# Designing a minibinder against a CULT domain-containing protein

The target is a CULT domain-containing protein from a Myxococcales bacterium.

Target sequence: MEWRCESGSPGAPGGRTSLRDRPTSGDRGGRALLCAACGLPVTSERARIEVAGAHRHTFVNPHGLVFEIGCFDRAPGCAAVGPAQAFFSWFPGHAWRVGVCRGCGAHLGWRYDDPAGFHGLVLDRLREGDAEDDDPS

Starting binder: QNLKNMSKIELIEESLKLIDEIIEKIMEKYKDNPEKAKGKIEKYQFMAWIVADLDLEELIKKLKELLEKLKQ

Backbone model:
């Protein structure tokens, strides 16, 4: 079984996307990024980074599973679980650990370590949260 | 054995431990044929990679049965 990383968008059939197509402008009450399953704050838009030249990456395995991830330099609501693994790493030189929501255990993505750490979070498993200052009153 | 009392994180950790043990046993069993060993471990490596998306209680049960057979 071989892994392939396809550059560019995967041509998602549904067209409905969670956070991957949202603009990063503005600080409307959606700056926090929450676990889509339980609402725990996981990260924020300010934590977005680029890794290997992009924030968003789409990965397809030989069995047709598709993940679209965003890269973040911190994700306090995401726990890294288990040992670091080097196989199947989408980011050469980085081992991964499974990343799950600290509130409910939902699979959010992977924590990549060595050399510098970052989180690859599955974007449709996050949702824009309520802003602390979204009240215009 | 008391899987119903385990948290999801504990189930993930137990699953990953069992997967590692199975991979080690396969690598030992097929040490004289590294290409065959690589082919046989690949599905367990994939399971570890997506472990949090799997039915963890069913997975652990099946992994323990397989590990017992590999220890013979």
């Amino acid at each position: 079984m071989e892994w392939r990383c396809e550059s560019g968008s995967p041509g998602a059939p549904g067209g409905r996307t969670s956070l991957r197509d949202r603009p990063t402008s503005g600080d409307r009450g959606g700056r926090a990024l929450l676990c889509a399953a339980c609402g725990l704050p996981v990260t924020s838009e300010r934590a977005r980074i680029e890794v290997a030249g992009a924030h968003r990456h789409t990965f397809v395995n030989p069995h047709g599973l598709v993940f679209e991830i965003g890269c973040f330099d911190r994700a306090p609501g995401c726990a890294a679980v288990g040992p670091a693994q080097a196989f199947f790493s989408w980011f050469p030189g980085h081992a991964w650990r499974v990343g799950v929501c600290r509130g409910c255990g939902a699979h959010l993505g992977w924590r990549y370590d060595d050399p510098a750490g970052f989180h690859g979070l599955v974007l449709d498993r996050l949702r824009e949260g309520d802003a602390e200052d979204d009240d215009p009153s | 054995q008391n899987l119903k009392n385990m948290s999801k994180i504990e189930l993930i950790e137990e699953s990953l431990k069992l997967i590692d043990e199975i991979i080690e046993k396969i690598m030992e069993k097929y040490k004289d044929n590294p290409e065959k060993a690589k082919g046989k471990i690949e599905k367990y490596q994939f399971m570890a990679w997506i472990v949090a998306d799997l039915d963890l209680e069913e997975l652990i049960k099946k992994l323990k049965e397989l590990l017992e057979k590999l220890k013979q």

All structures and binding effects here are computed estimates that await experimental testing.

## Helix 2 and the target's aromatic residues

Problem: How should a mutant with K to Y at binder position 38 rank against the template, the best design so far?

Solution: Level in predicted binding, so the template stays. Neither side chain makes steady target contact from this helix 2 site.

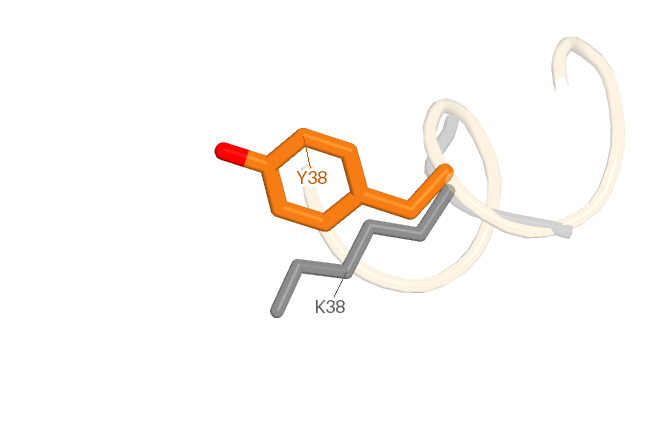
K to Y at position 38, old side chain gray and new orange, with no target residue near enough to appear in blue. In every panel, a dashed line is a polar contact in that particular model; only those that persist from model to model count as bonds in the text.

Problem: Would Q to T at position 45 hurt binding?

Solution: No, little effect is predicted, and the template stays. Threonine keeps target F88 and trades F87 for W96, perhaps an even exchange.

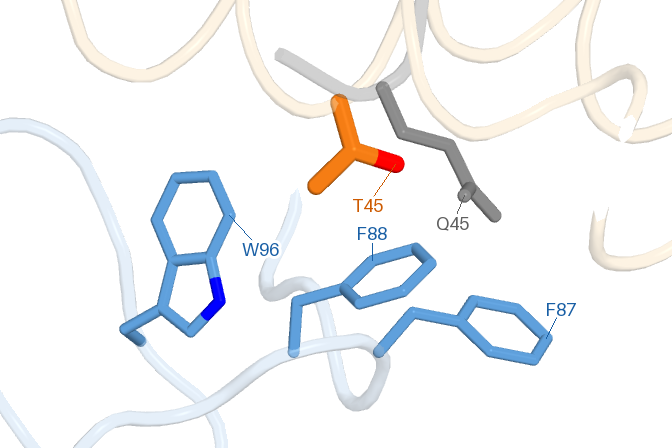
Q to T at position 45, with target F87, F88 and W96.

Problem: Would A to V at position 48, V to L at 51 and A to S at 52 help or hurt?

Solution: Hurt badly, by prediction. The mutant cannot be placed reliably. Binder A48 and V51 graze target V98, and A52 rests against H107, so added bulk or polarity may fit poorly.

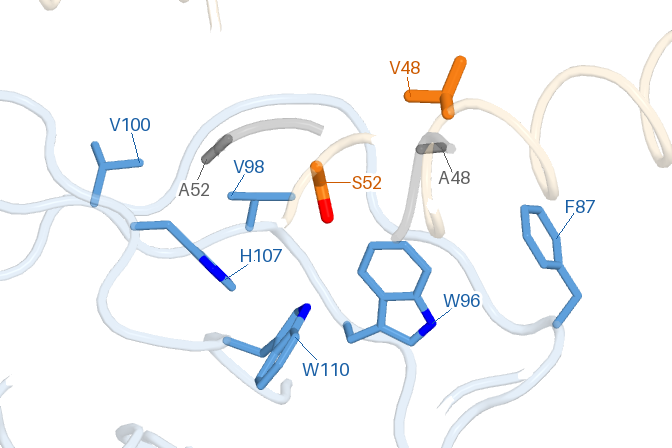
A to V at position 48 and A to S at 52, with target W96, V98 and H107.

Problem: Where should W to Q at position 49 rank?

Solution: Far above the template in predicted binding, and it is kept. Glutamine gives up target F67 and F88 but retains W90, W96, W110 and a backbone hydrogen bond with W110. This tryptophan pocket may suit a slim amide better than another bulky ring.

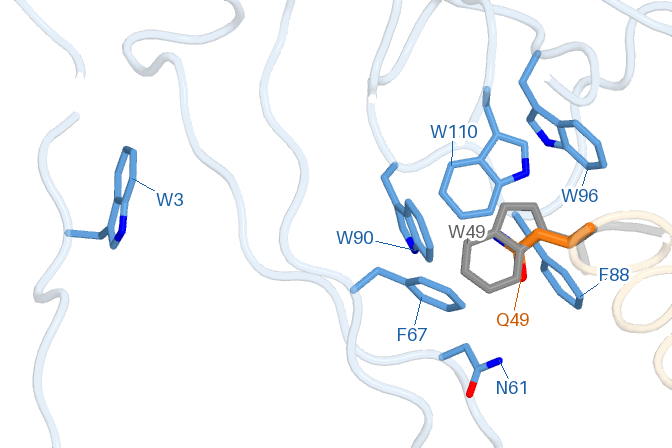
W to Q at position 49, with target W90, W96 and W110.

Problem: With binder Q49 in place, would Q to T at position 45 hurt?

Solution: No, it is predicted to help, and joins the template. Threonine again trades target F87 for W96, while binder L16 and D20 gain target G82 and P83. Since this substitution was neutral earlier, its value seems to depend on position 49.

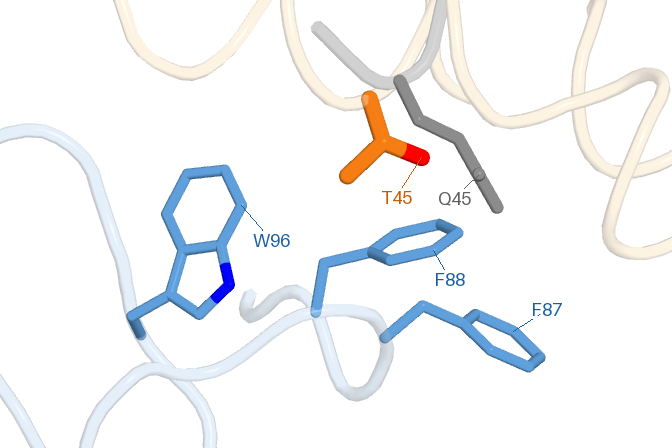
Q to T at position 45, with target F87, F88 and W96.

## Helices 1 and 2 across the target surface

Problem: Would K to R at position 8, I to V at 12 and E to K at 42 help or hurt?

Solution: Help, the prediction says, and all three carry forward. Position 8 still touches target G105, 12 still grazes V81, and 42 still meets F88. These contacts do not explain the gain.

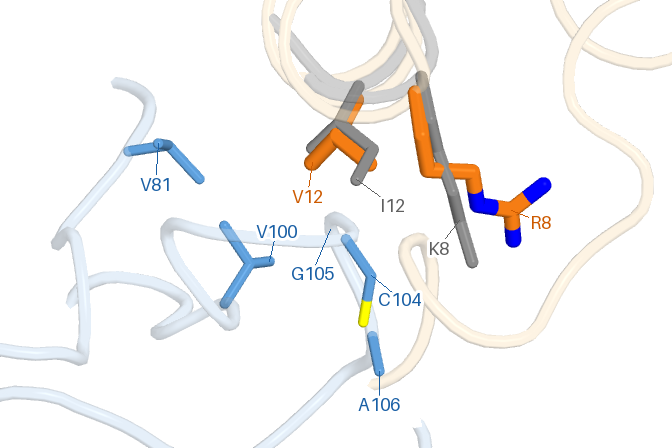
K to R at position 8 and I to V at 12, with target V81 and G105.

Problem: How should T to G at position 45 rank?

Solution: Below the template in modelled binding. Glycine loses threonine's packing against target F88 and W96, and the template's hydrogen bond from Q49 to target N61 disappears. Glycine may also loosen the helix.

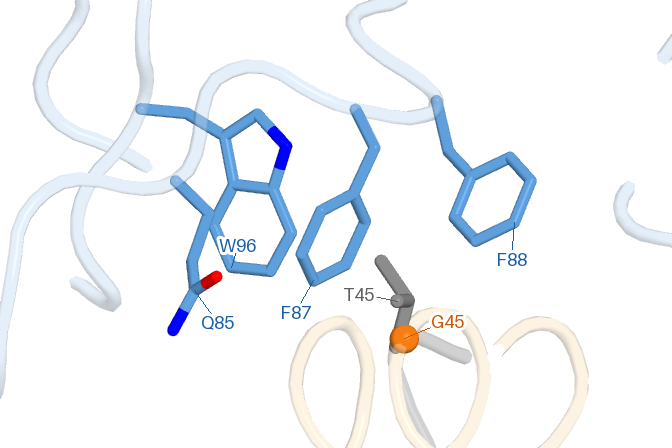
T to G at position 45, with target F88 and W96.

Problem: Would T to Y at position 45 weaken binding?

Solution: No real effect is expected, so threonine stays. Tyrosine keeps target F88 and exchanges W96 for Q85 and F87, suggesting that a larger residue can find alternative packing.

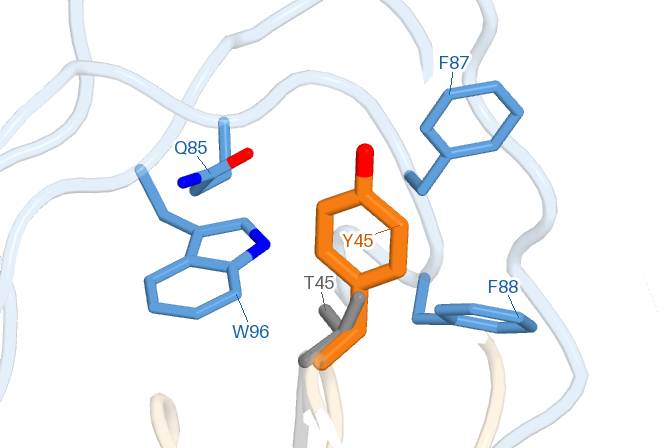
T to Y at position 45, with target Q85, F87 and F88.

Problem: Would L to Y at position 16, T to E at 45 and I to Q at 50 help or hurt?

Solution: A large loss is predicted, with no dependable bound structure. In the template, L16 meets target V81, G82 and V98, T45 meets F88 and W96, and I50 meets L65 and F67. Added polarity probably suits these greasy patches poorly, though no single substitution can be blamed.

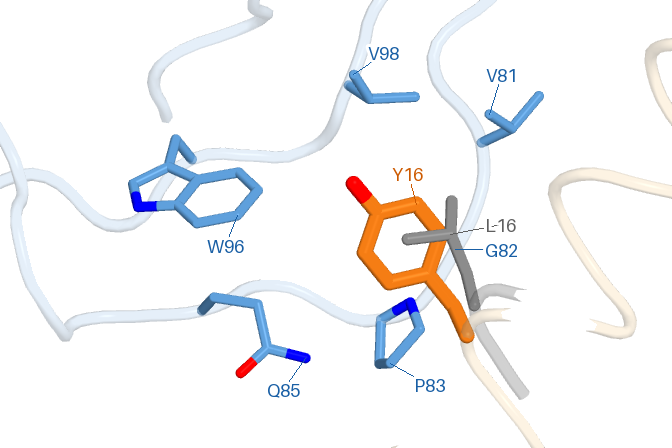
L to Y at position 16, with target V81, G82 and V98.

Problem: Where should I to W at positions 41 and 50, with D to Y at 53, rank?

Solution: Far below the template, as computed. Position 41 keeps target F87, and 50 trades L65 for W110. Tyrosine 53 hydrogen-bonds to target H107 and R125 but lacks aspartate's salt bridge to R125, while binder Q49 loses target N61 and W90. Lost charge pairing and crowding may both contribute.

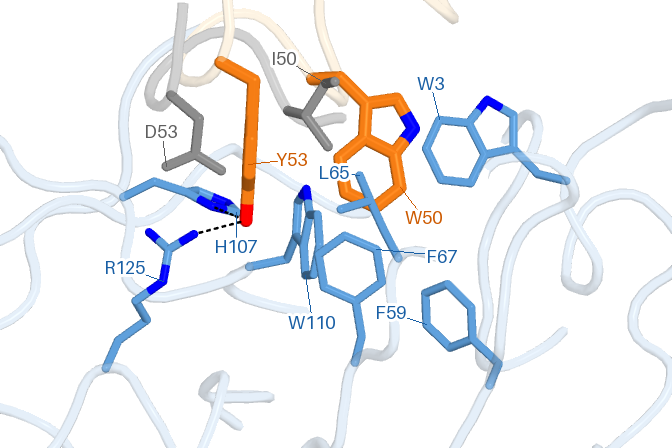
I to W at position 50 and D to Y at 53, with target F67, H107 and R125.

Problem: Would E to G at position 13, D to E at 20 and F to M at 46 hurt?

Solution: No, predicted binding holds, and the template stays. Glycine mostly releases target V81, which binder V12 picks up. Glutamate keeps target P83, while methionine keeps P62 and F88 and adds a backbone hydrogen bond with N61. The changes may balance.

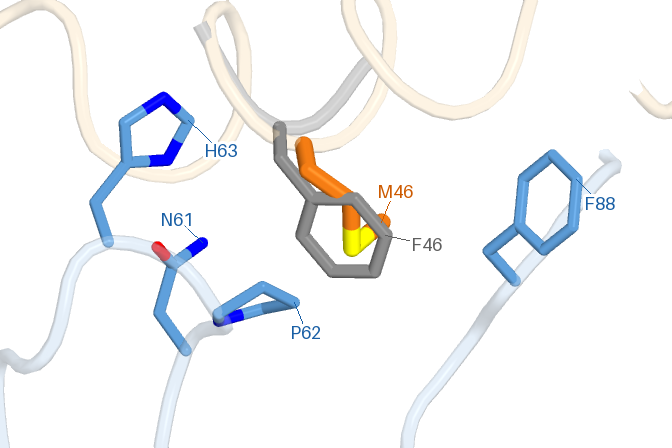
F to M at position 46, with target N61, P62 and F88.

Problem: Would T to W at position 45, A to V at 48 and Q to I at 49 help or hurt?

Solution: Hurt greatly, in the model. Position 45 trades target W96 for F87, and valine picks up W96. Isoleucine only brushes the pocket and loses both of glutamine's hydrogen bonds, a plausible cause that this mutant does not isolate.

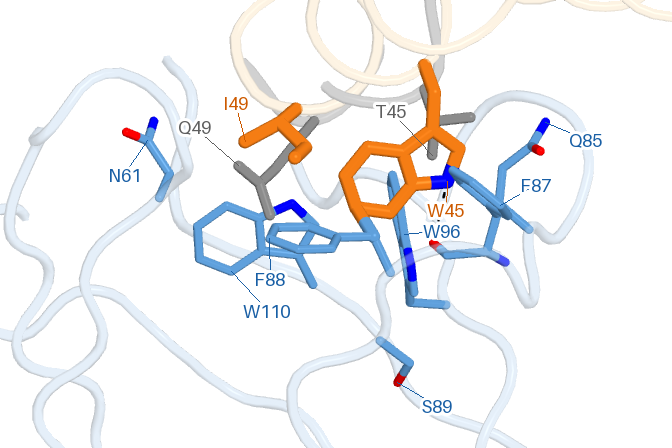
T to W at position 45 and Q to I at 49, with target F88, W96 and W110.

## The periphery and the tryptophan pocket

Problem: How should K to N at position 71 rank?

Solution: Level in predicted binding, leaving the template unchanged. This helix 3 position has no lasting target contact with either side chain.

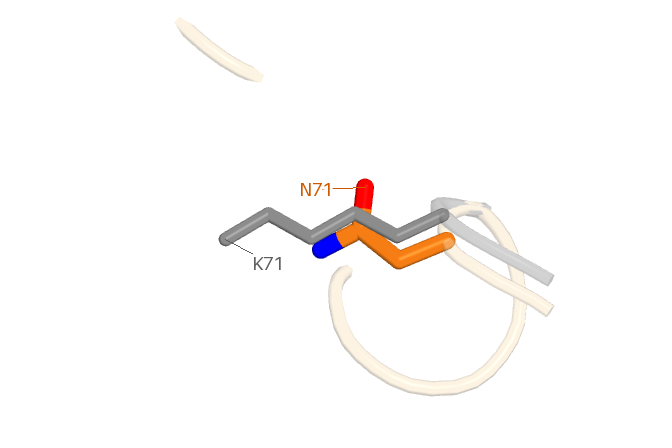
K to N at position 71, with no target residue near enough to draw.

Problem: Would A to G at position 48 hurt binding?

Solution: Yes, it is predicted to. Alanine only grazes target Q85, W96 and V98, and glycine still grazes the latter two, so contacts explain little. Alanine's stronger preference for helices may matter.

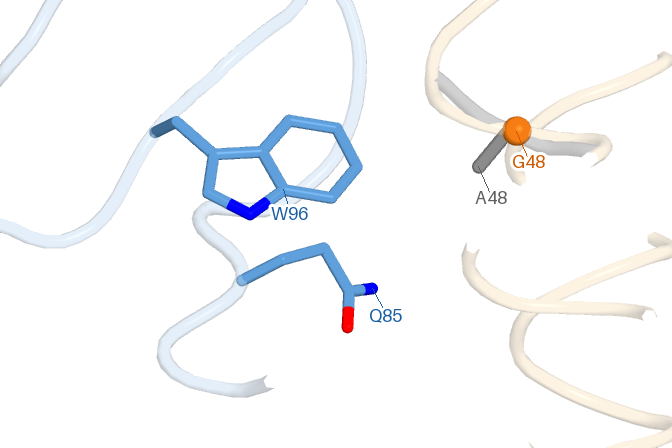
A to G at position 48, with target Q85 and W96.

Problem: Would D to A at position 20 help or hurt?

Solution: Neither, by prediction, so aspartate stays. Both residues lie against target P83, suggesting that this contact needs no charge.

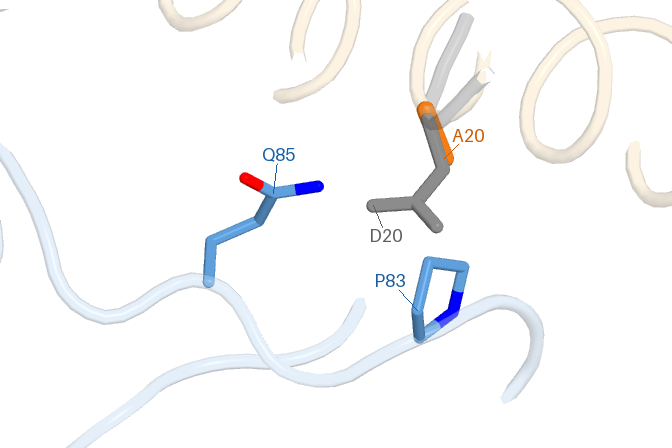
D to A at position 20, with target P83 and Q85.

Problem: Where should E to G at position 13, D to G at 20 and Q to F at 49 rank?

Solution: Far below the template in computed binding. Phenylalanine keeps the target's pocket tryptophans and the backbone bond but loses the hydrogen bond to N61. The glycines give up most contact with target V81 and P83 and may also destabilize helix 1.

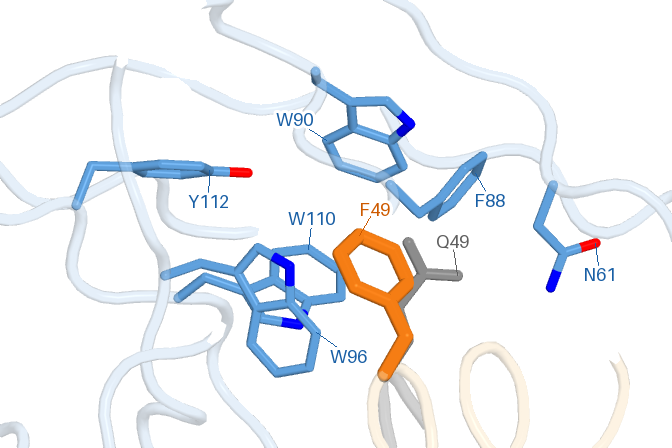
Q to F at position 49, with target N61, W90, W96 and W110.

Problem: Would K to Y at position 42, T to Y at 45 and Q to V at 49 hurt?

Solution: Yes, a large loss is expected. Tyrosine 42 adds hydrogen bonds to the backbone of target M1 and E2, but tyrosine 45 holds only F87, and valine sits in the pocket without bonding to N61. Tyrosine 45 alone was tolerated, so suspicion falls on valine, without proof.

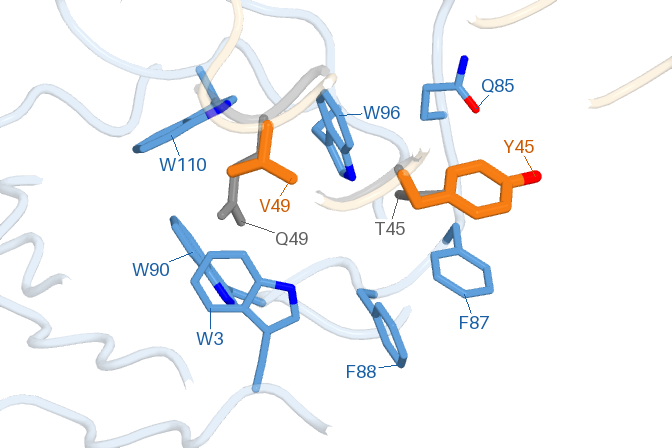
T to Y at position 45 and Q to V at 49, with target F87, W90, W96 and W110.

## The whole interface

The best design, predicted to bind far better than the start, carries K to R at position 8, I to V at 12, E to K at 42, Q to T at 45 and W to Q at 49.

Final binder: QNLKNMSRIELVEESLKLIDEIIEKIMEKYKDNPEKAKGKIKKYTFMAQIVADLDLEELIKKLKELLEKLKQ

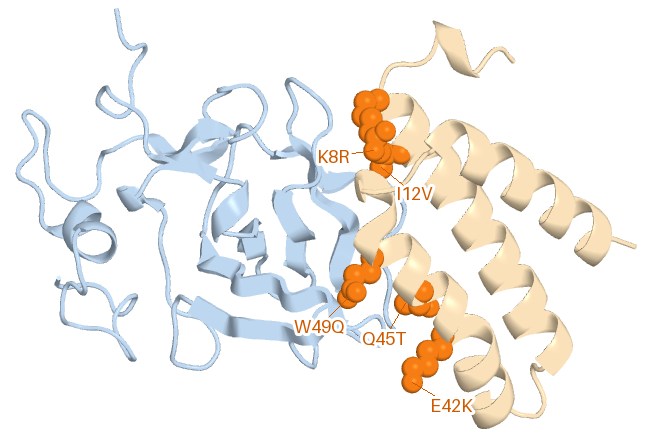
The final complex, target pale blue and binder pale orange, with substituted side chains as orange spheres.

Above all, the predictions favor glutamine at binder position 49, nestled among target W90, W96 and W110 and hydrogen-bonded to N61. Around it, they favor threonine or tyrosine at 45 and alanine at 48. Combined substitutions suggest, less firmly, keeping alanine at 52, aspartate at 53 for target H107 and R125, and aliphatic residues at 16 and 50 for the target's V81 and L65 patches. Binder positions 20, 46 and 71 appear more forgiving.

The predictions disfavor glycine at 45 or 48 and tryptophan at 49. Every mutant with another hydrophobic residue at 49 also fares far worse, though each carries additional substitutions. Aromatic as it is, this pocket appears to prefer a slender, polar partner.